# Replacements in a minibinder against RuvC

The starting design was a 67-residue minibinder modelled with a helix, a loop and a β-strand lying against RuvC, the bacterial endonuclease that resolves Holliday junctions. Every structure and binding outcome here came from a prediction model, with nothing measured.

Target sequence: MLKQTERILAIDPGAREMGVVVLEDTDLIYHGVKNLKTFRPEAELKKAVTQILSKLIVEYDVKTMVVENGWFSQESSPLFRTCFDTVQEVGRKRRRRLAIYAPKTIRKFICGDGKATKKRTARILATQYPELEIYLEQNYRWKEKYWLNVFDALAAGLTHVRQQENHLR

Starting binder: MILEAAKLAYKLFVEENPDSPPEGIDVRPPDNGIATITFYLPDSVYRYTVTVDGDKITKVKKEVEKQ

Predicted starting complex, target first:
Amino acid sequence: MLKQTERILAIDPGAREMGVVVLEDTDLIYHGVKNLKTFRPEAELKKAVTQILSKLIVEYDVKTMVVENGWFSQESSPLFRTCFDTVQEVGRKRRRRLAIYAPKTIRKFICGDGKATKKRTARILATQYPELEIYLEQNYRWKEKYWLNVFDALAAGLTHVRQQENHLR
Amino acid sequence: MILEAAKLAYKLFVEENPDSPPEGIDVRPPDNGIATITFYLPDSVYRYTVTVDGDKITKVKKEVEKQ
């Protein structure tokens, strides 16, 4: 019996929103989408992201951080890169393991197609995790709004969990 | 059961804030029978603590924090 259940913090970084989940194996024990729009300039964004992630790491005794690598995407911006770099810095400072996965790898694992859209990823994961339907709920009084970053964070986390299972076989 | 707790919290939030989509959402599924669903607005945070016993919701507590 060598399997050790550890908690992972999976992050989908962004300039305006950040998806976060905490997984214990494949069980979601925390999930959310954080609004980052008001944290400007970049120093304020770094401070906010550091505070959000550090709190979750302590609260859940997270051992591993998992993040999608969007550094080289065409949509990467200085603010996106600040968020992504901050995830890595938090992991380094708190001496947590950091696993980084390419977007194509995650999408191929979750959707079977490395070019799958965010919306397709969300649909697949919402079928597997009905508790995430809150992030897809629509109110006719609001402009169309989705909180899709949580699904990309979960996708990264699940990719990591399955890769660890394969190594143990 | 977390699905039902989250649906109830969302319904209650929307009834009180029909024109204000949350800027952020987080969920702590039941731990010792208590789930927490949080909705973030620019000036306030709505936190719903939902008590569950088996398949039944037995209590809902709302807390509103001004920012």

The binder's first strand paired with a target strand, Ile25 hydrogen bonding through its backbone to target Val33, and Val27 to target His31. The preceding loop rested on target Trp142 and Trp147, while the helix covered target Pro130, Glu131 and Ile134. Each design was compared with the parent, meaning the best design up to that point.

## The loop and the first strand

The predicted effect of P21D on binding was strongly unfavorable. Binder Pro21 had packed on target Trp142, and with aspartate there the model found no reliable pose. A small charged group is probably a poor substitute for a rigid, nonpolar ring against tryptophan.

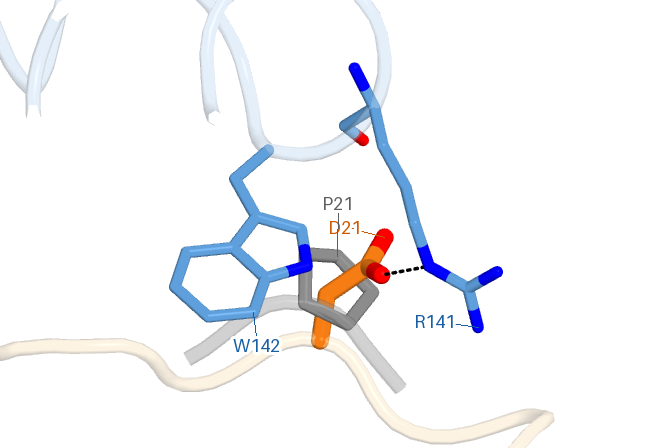
P21D near target Arg141 and Trp142, with the old side chain in gray, the new one in orange and target residues in blue. Here and below, any dashes link polar atoms that lie close in one sampled model; only those that persist from model to model count as bonds in the text.

R28P versus the parent gave a large predicted advantage to the parent. Binder Arg28, on the first strand, had lain against target Tyr30 and formed a salt bridge with Glu59. The variant could not be placed with confidence. Proline lacks arginine's reach and charge, and also fits poorly in strands.

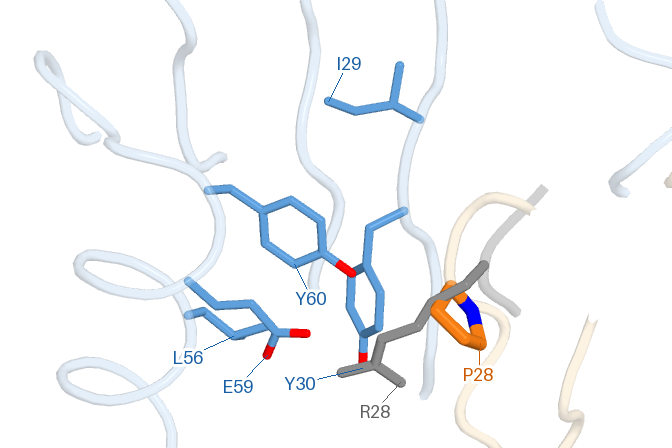
R28P beside target Tyr30, Glu59 and Tyr60.

With R28F present, the binder's hold was predicted to loosen greatly, again without a dependable pose. Phenylalanine suits strands well, so proline's awkward backbone was unlikely to be the whole story. Both replacements removed the positive charge that had paired with target Glu59.

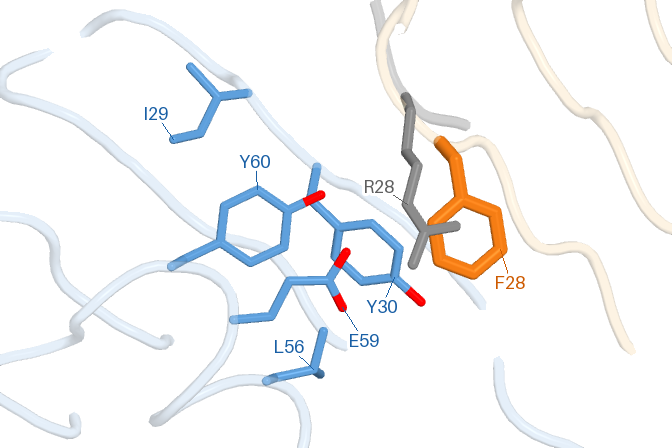
R28F with target Tyr30, Leu56, Glu59 and Tyr60.

## The second strand

The computed effect of Y40F on binding was unfavorable. Tyrosine and phenylalanine at this second-strand position both only grazed target Lys34, and binder Phe13 even gained packing on target Trp142. The contacts did not explain why removing the hydroxyl hurt.

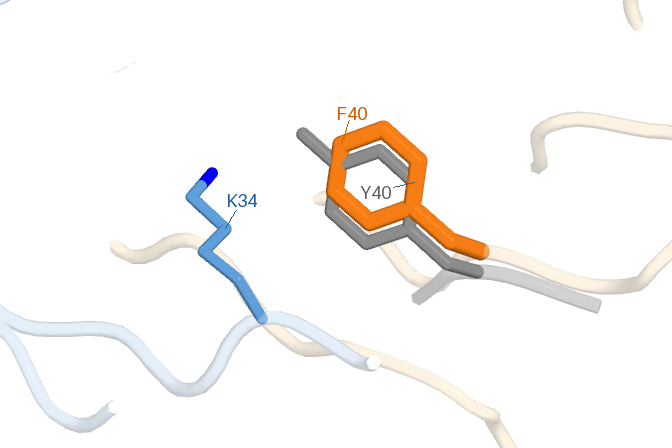
Y40F near target Lys34.

## Along the tryptophans and the paired strands

Between P22M and the parent, predicted binding favored the parent. In the loop, binder Pro22 had packed on target Trp142 and Trp147, with a backbone hydrogen bond to the latter. Methionine kept only the Trp147 packing. Binder Tyr10 and Pro21 also came off Trp142, although Glu23 gained a backbone bond to target Asn35. The proline probably held the loop in a shape that fitted both tryptophans.

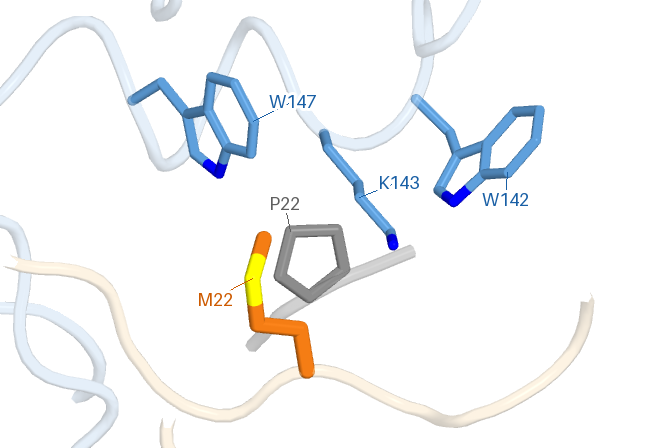
P22M beside target Trp142, Lys143 and Trp147.

Given D26A, the binder's grip was expected to weaken sharply. Binder Asp26, in the first strand, had packed on and hydrogen bonded to target Tyr30 while forming a salt bridge with Lys34. Alanine only brushed target Ile29, Tyr30 and Tyr60. The pose moved, with binder Ile25 now bonding to the backbone of target His31 and Pro22 leaving Trp147. The carboxylate seemed to help fix the alignment of the strands.

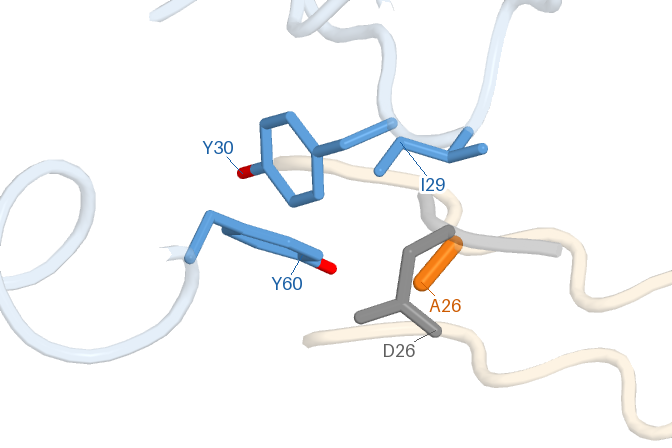
D26A near target Ile29, Tyr30 and Tyr60, with the old binder laid onto the new pose.

V27R had an unfavorable effect on modelled binding. Binder Val27 had packed on target His31 and paired with its backbone. Arginine paired with target Ile29 instead, hydrogen bonded to the Leu28 backbone and made salt bridges with Asp27 and Glu131. These came with a shifted pose in which binder Tyr10 lost target Glu137 and Trp142. The longer side chain may not have fitted valine's site.

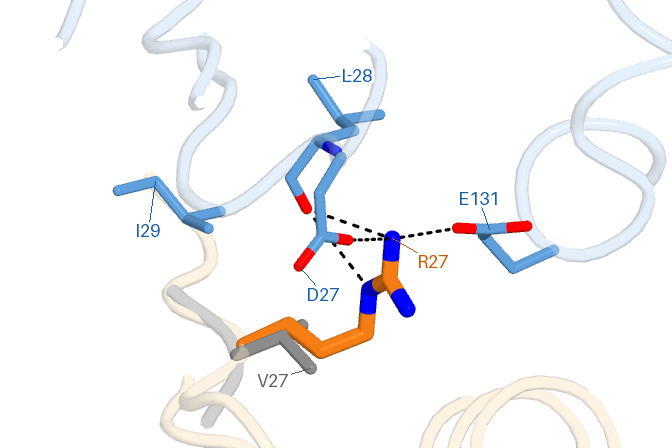
V27R among target Asp27, Leu28, Ile29 and Glu131, with the old binder laid onto the new pose.

## The loop after the first strand

D31H versus the parent gave the predicted binding advantage to the variant, which became the new parent. Neither aspartate nor histidine at this binder loop position touched the target consistently. A change in the loop's shape or the binder's overall charge might have mattered, but the contacts offered no explanation.

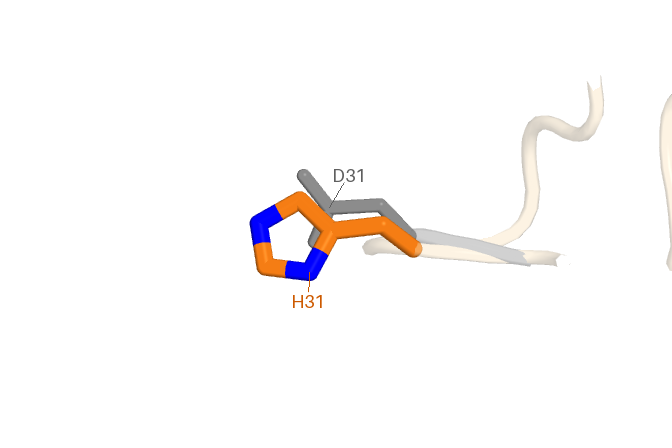
D31H, with no target residue close enough to be drawn.

## Nonpolar side chains of the first strand

With I25F in place, the hold on the target was predicted to loosen. Like binder Ile25, phenylalanine paired with the backbone of target Val33 and packed on Tyr135 and Trp147, and it also reached Ile134. Binder Asn17 and Arg28 gained hydrogen bonds to target Trp142 and Tyr60, respectively. The added contacts left the result unexplained, though a β-branched side chain may suit this strand position better.

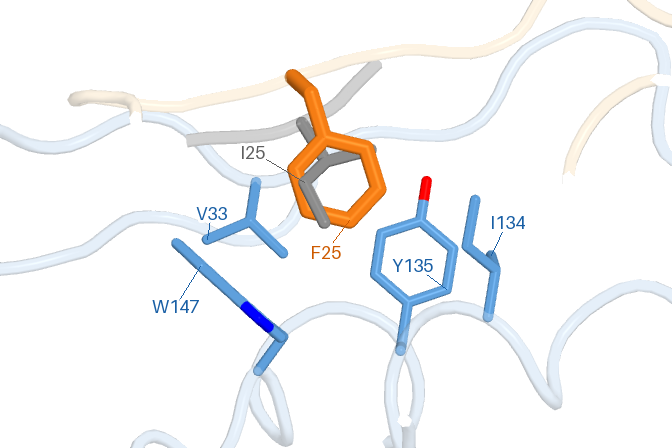
I25F among target Val33, Ile134, Tyr135 and Trp147.

The predicted effect of V27F on binding was strongly unfavorable. As with arginine, the binder's backbone at position 27 switched from target His31 to Ile29. Binder Ile25 moved from target Val33 to His31, so the pairing had slipped by two residues. Since a charged and an aromatic replacement both displaced the strand, size was the likely common problem.

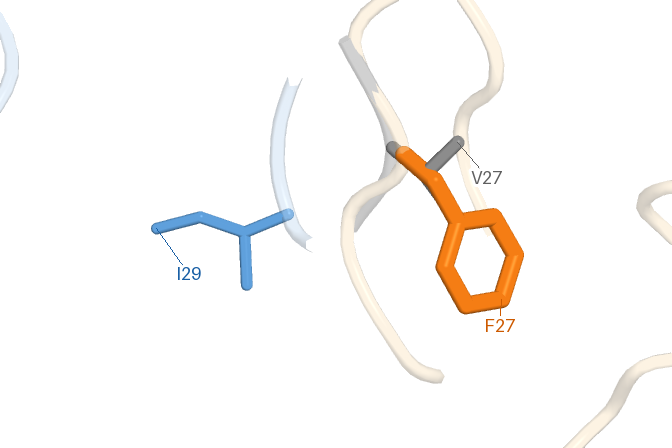
V27F near target Ile29, with the old binder laid onto the new pose.

## The helix and the loop that follows it

Y10F came out ahead of the parent in predicted binding and was carried forward alongside D31H. On the helix, binder Tyr10 had packed on target Ile134, Glu137 and Trp142, and phenylalanine kept the same partners. The contacts did not account for the gain. One possibility is that the ring did the work, while the hydroxyl paid a cost for being partly buried.

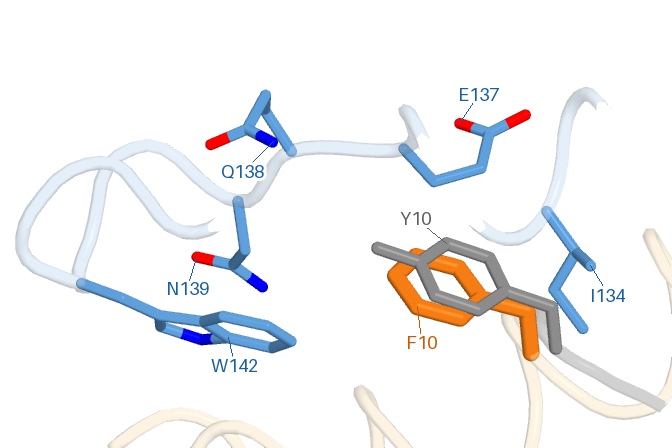
Y10F beside target Ile134, Glu137 and Trp142.

When P21D was introduced into this newer parent, the hold was again predicted to loosen greatly. Where binder Pro21 had packed on target Trp142, aspartate made only glancing contact with Trp142 and Tyr146. Binder Val14 and Pro18 lost their contacts with Trp142, and new ones from Pro22, Glu23 and Ile25 evidently did not compensate. This suggested that the proline organized the loop around it.

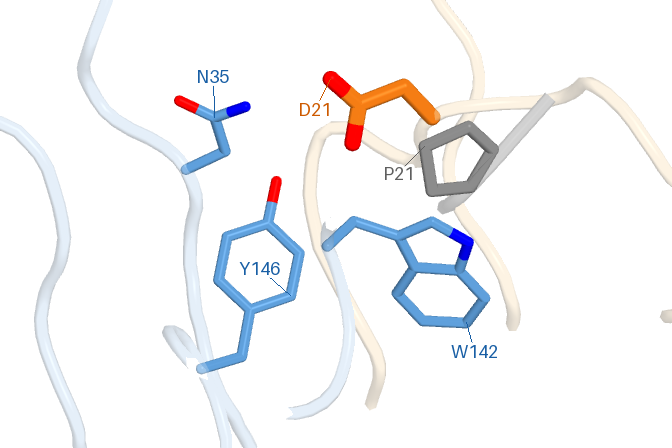
P21D near target Asn35, Trp142 and Tyr146, with the old binder laid onto the new pose.

I2T had a favorable effect on computed binding and joined the two replacements already kept. In the parent, binder Ile2 at the start of the helix had scarcely reached target Glu131, whereas threonine packed on it. Binder Lys7 also gained a salt bridge with target Glu133, and Val14 met Asn139. A smaller, polar side chain may have let the helix settle better against this acidic patch.

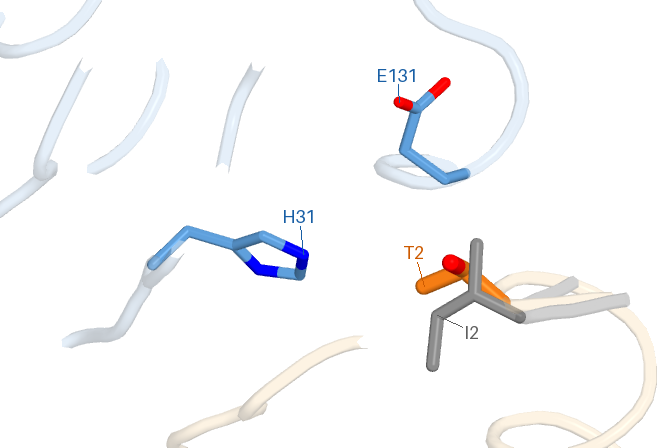
I2T with target His31 and Glu131.

## The two ends of the first strand

R28N versus the parent gave the parent a large advantage in predicted binding. Asparagine still packed on target Tyr30, as binder Arg28 had, but the salt bridge with Glu59 was gone. A short, neutral polar group apparently could not stand in for the charge.

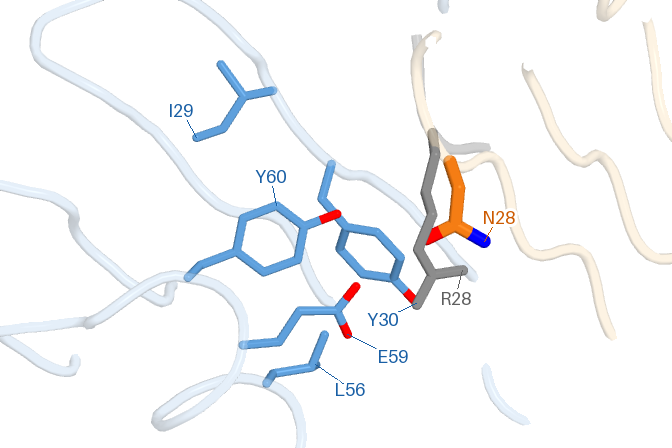
R28N beside target Tyr30 and Glu59.

With R28E, the binder's grip was likewise expected to weaken sharply. Glutamate kept the Tyr30 packing but put a negative charge near target Glu59, presumably turning attraction into repulsion. Binder Asp26 gained packing on target Lys34, while Thr2 lost Glu131.

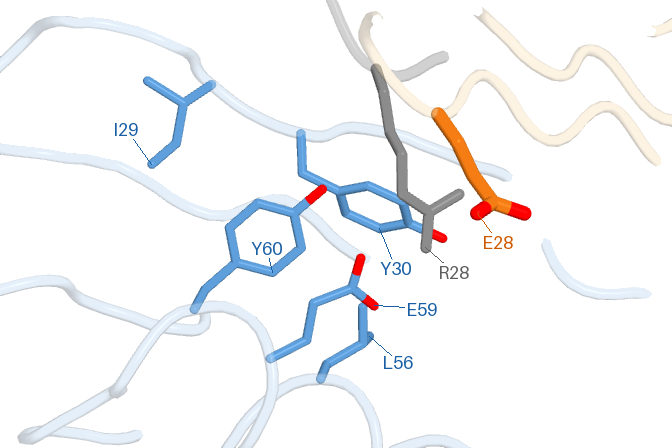
R28E with target Tyr30, Leu56 and Glu59.

The modelled effect of R28F, repeated on the current parent, was strongly unfavorable. This time the ring packed on target Tyr30 and Tyr60, but the extra aromatic contact did not make up for losing arginine. Every replacement tried here had given up the Glu59 salt bridge, making that the likeliest shared cause.

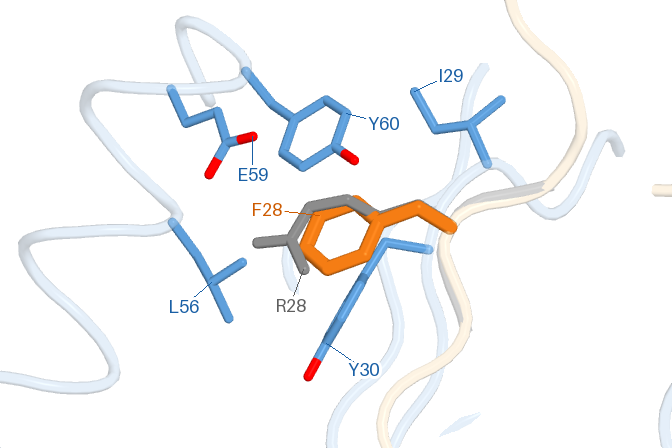
R28F beside target Tyr30, Glu59 and Tyr60.

G24W fell far behind the parent in predicted binding. Binder Gly24, early in the first strand, had only lightly touched target Val33 and Trp147, and the tryptophan variant gave no trustworthy pose. There may have been no room for the bulky ring, or the backbone may have needed glycine's freedom.

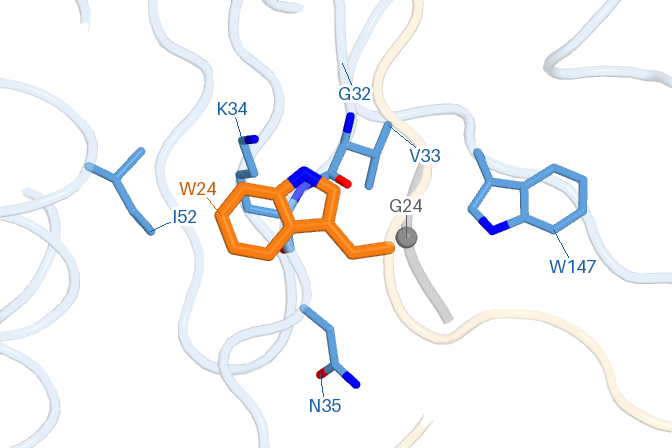
G24W near target Val33, Lys34, Asn35 and Trp147, with the variant laid onto the earlier design's pose.

## The third strand and the start of the helix

With V50I present, the hold was predicted to loosen greatly. Neither residue at this third-strand position kept contact with the target, and the only loss was binder Pro18's packing on target Arg141. That hardly explained so large an effect, though the extra methylene might have disturbed the binder's own packing.

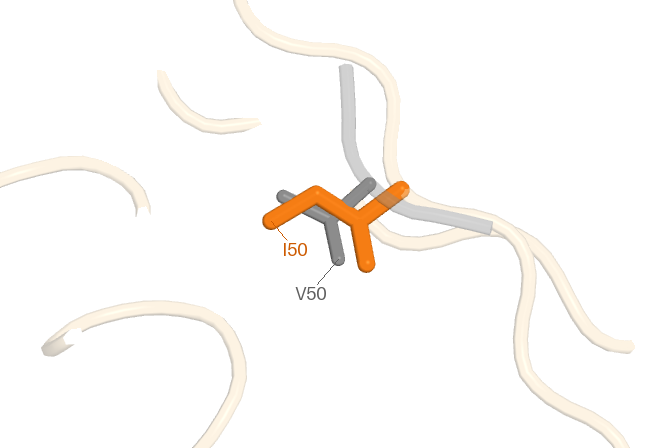
V50I, with no target residue near enough to be drawn.

The computed effect of L3M on binding was unfavorable. Binder Leu3, on the helix, had packed on target Pro130, Glu131 and Glu133, and methionine lost Glu133. The branched leucine probably covered this surface better than a slender, flexible chain.

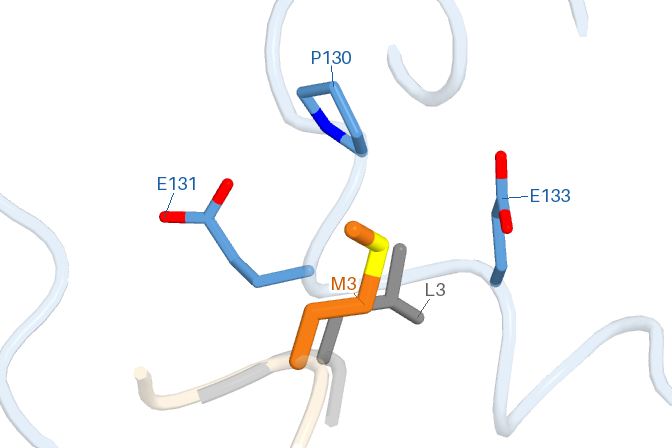
L3M against target Pro130, Glu131 and Glu133.

## The assembled interface

The best design carried I2T, Y10F and D31H. It had a confidently modelled interface, and its predicted binding was far better than the starting design's.

Final binder: MTLEAAKLAFKLFVEENPDSPPEGIDVRPPHNGIATITFYLPDSVYRYTVTVDGDKITKVKKEVEKQ

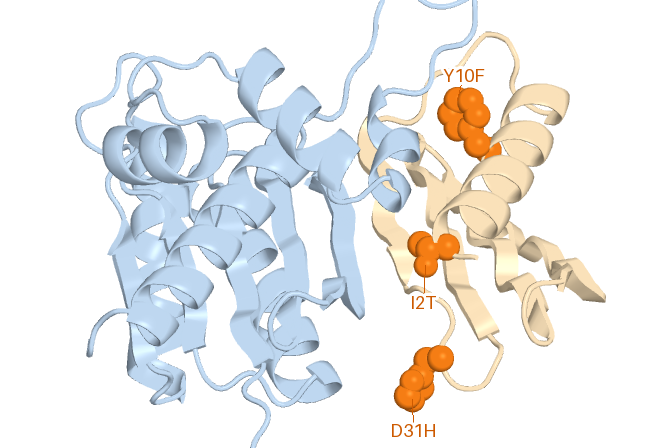
The final complex, with the target in pale blue, the binder in pale orange and the side chains that differ from the start as orange spheres.

## What RuvC wants from a binder

The predictions favored a binder strand held in register against target His31 and Val33, with compact, β-branched Ile25 and Val27 and with glycine at position 24. That strand also needed charges matched to the target: Asp26 for Tyr30 and Lys34, and a long, positive Arg28 for Tyr30 and Glu59.

In the binder's loop, the model preferred the rigid, nonpolar rings of Pro21 and Pro22 against target Trp142 and, for Pro22, Trp147. On the helix it favored Phe10 against target Ile134, Glu137 and Trp142, a branched Leu3 over Pro130 to Glu133, and a small, polar Thr2 beside Glu131. Away from the main contacts, binder His31, Tyr40 and Val50 were preferred for reasons that remained unclear.

The changes to avoid, on these predictions, were added bulk at binder positions 24, 25 and 27, removal of the charge at 26 or 28, and loss of the prolines at 21 and 22. Extra contacts alone were no guide to better predicted binding, especially when the strand had to slip to make them.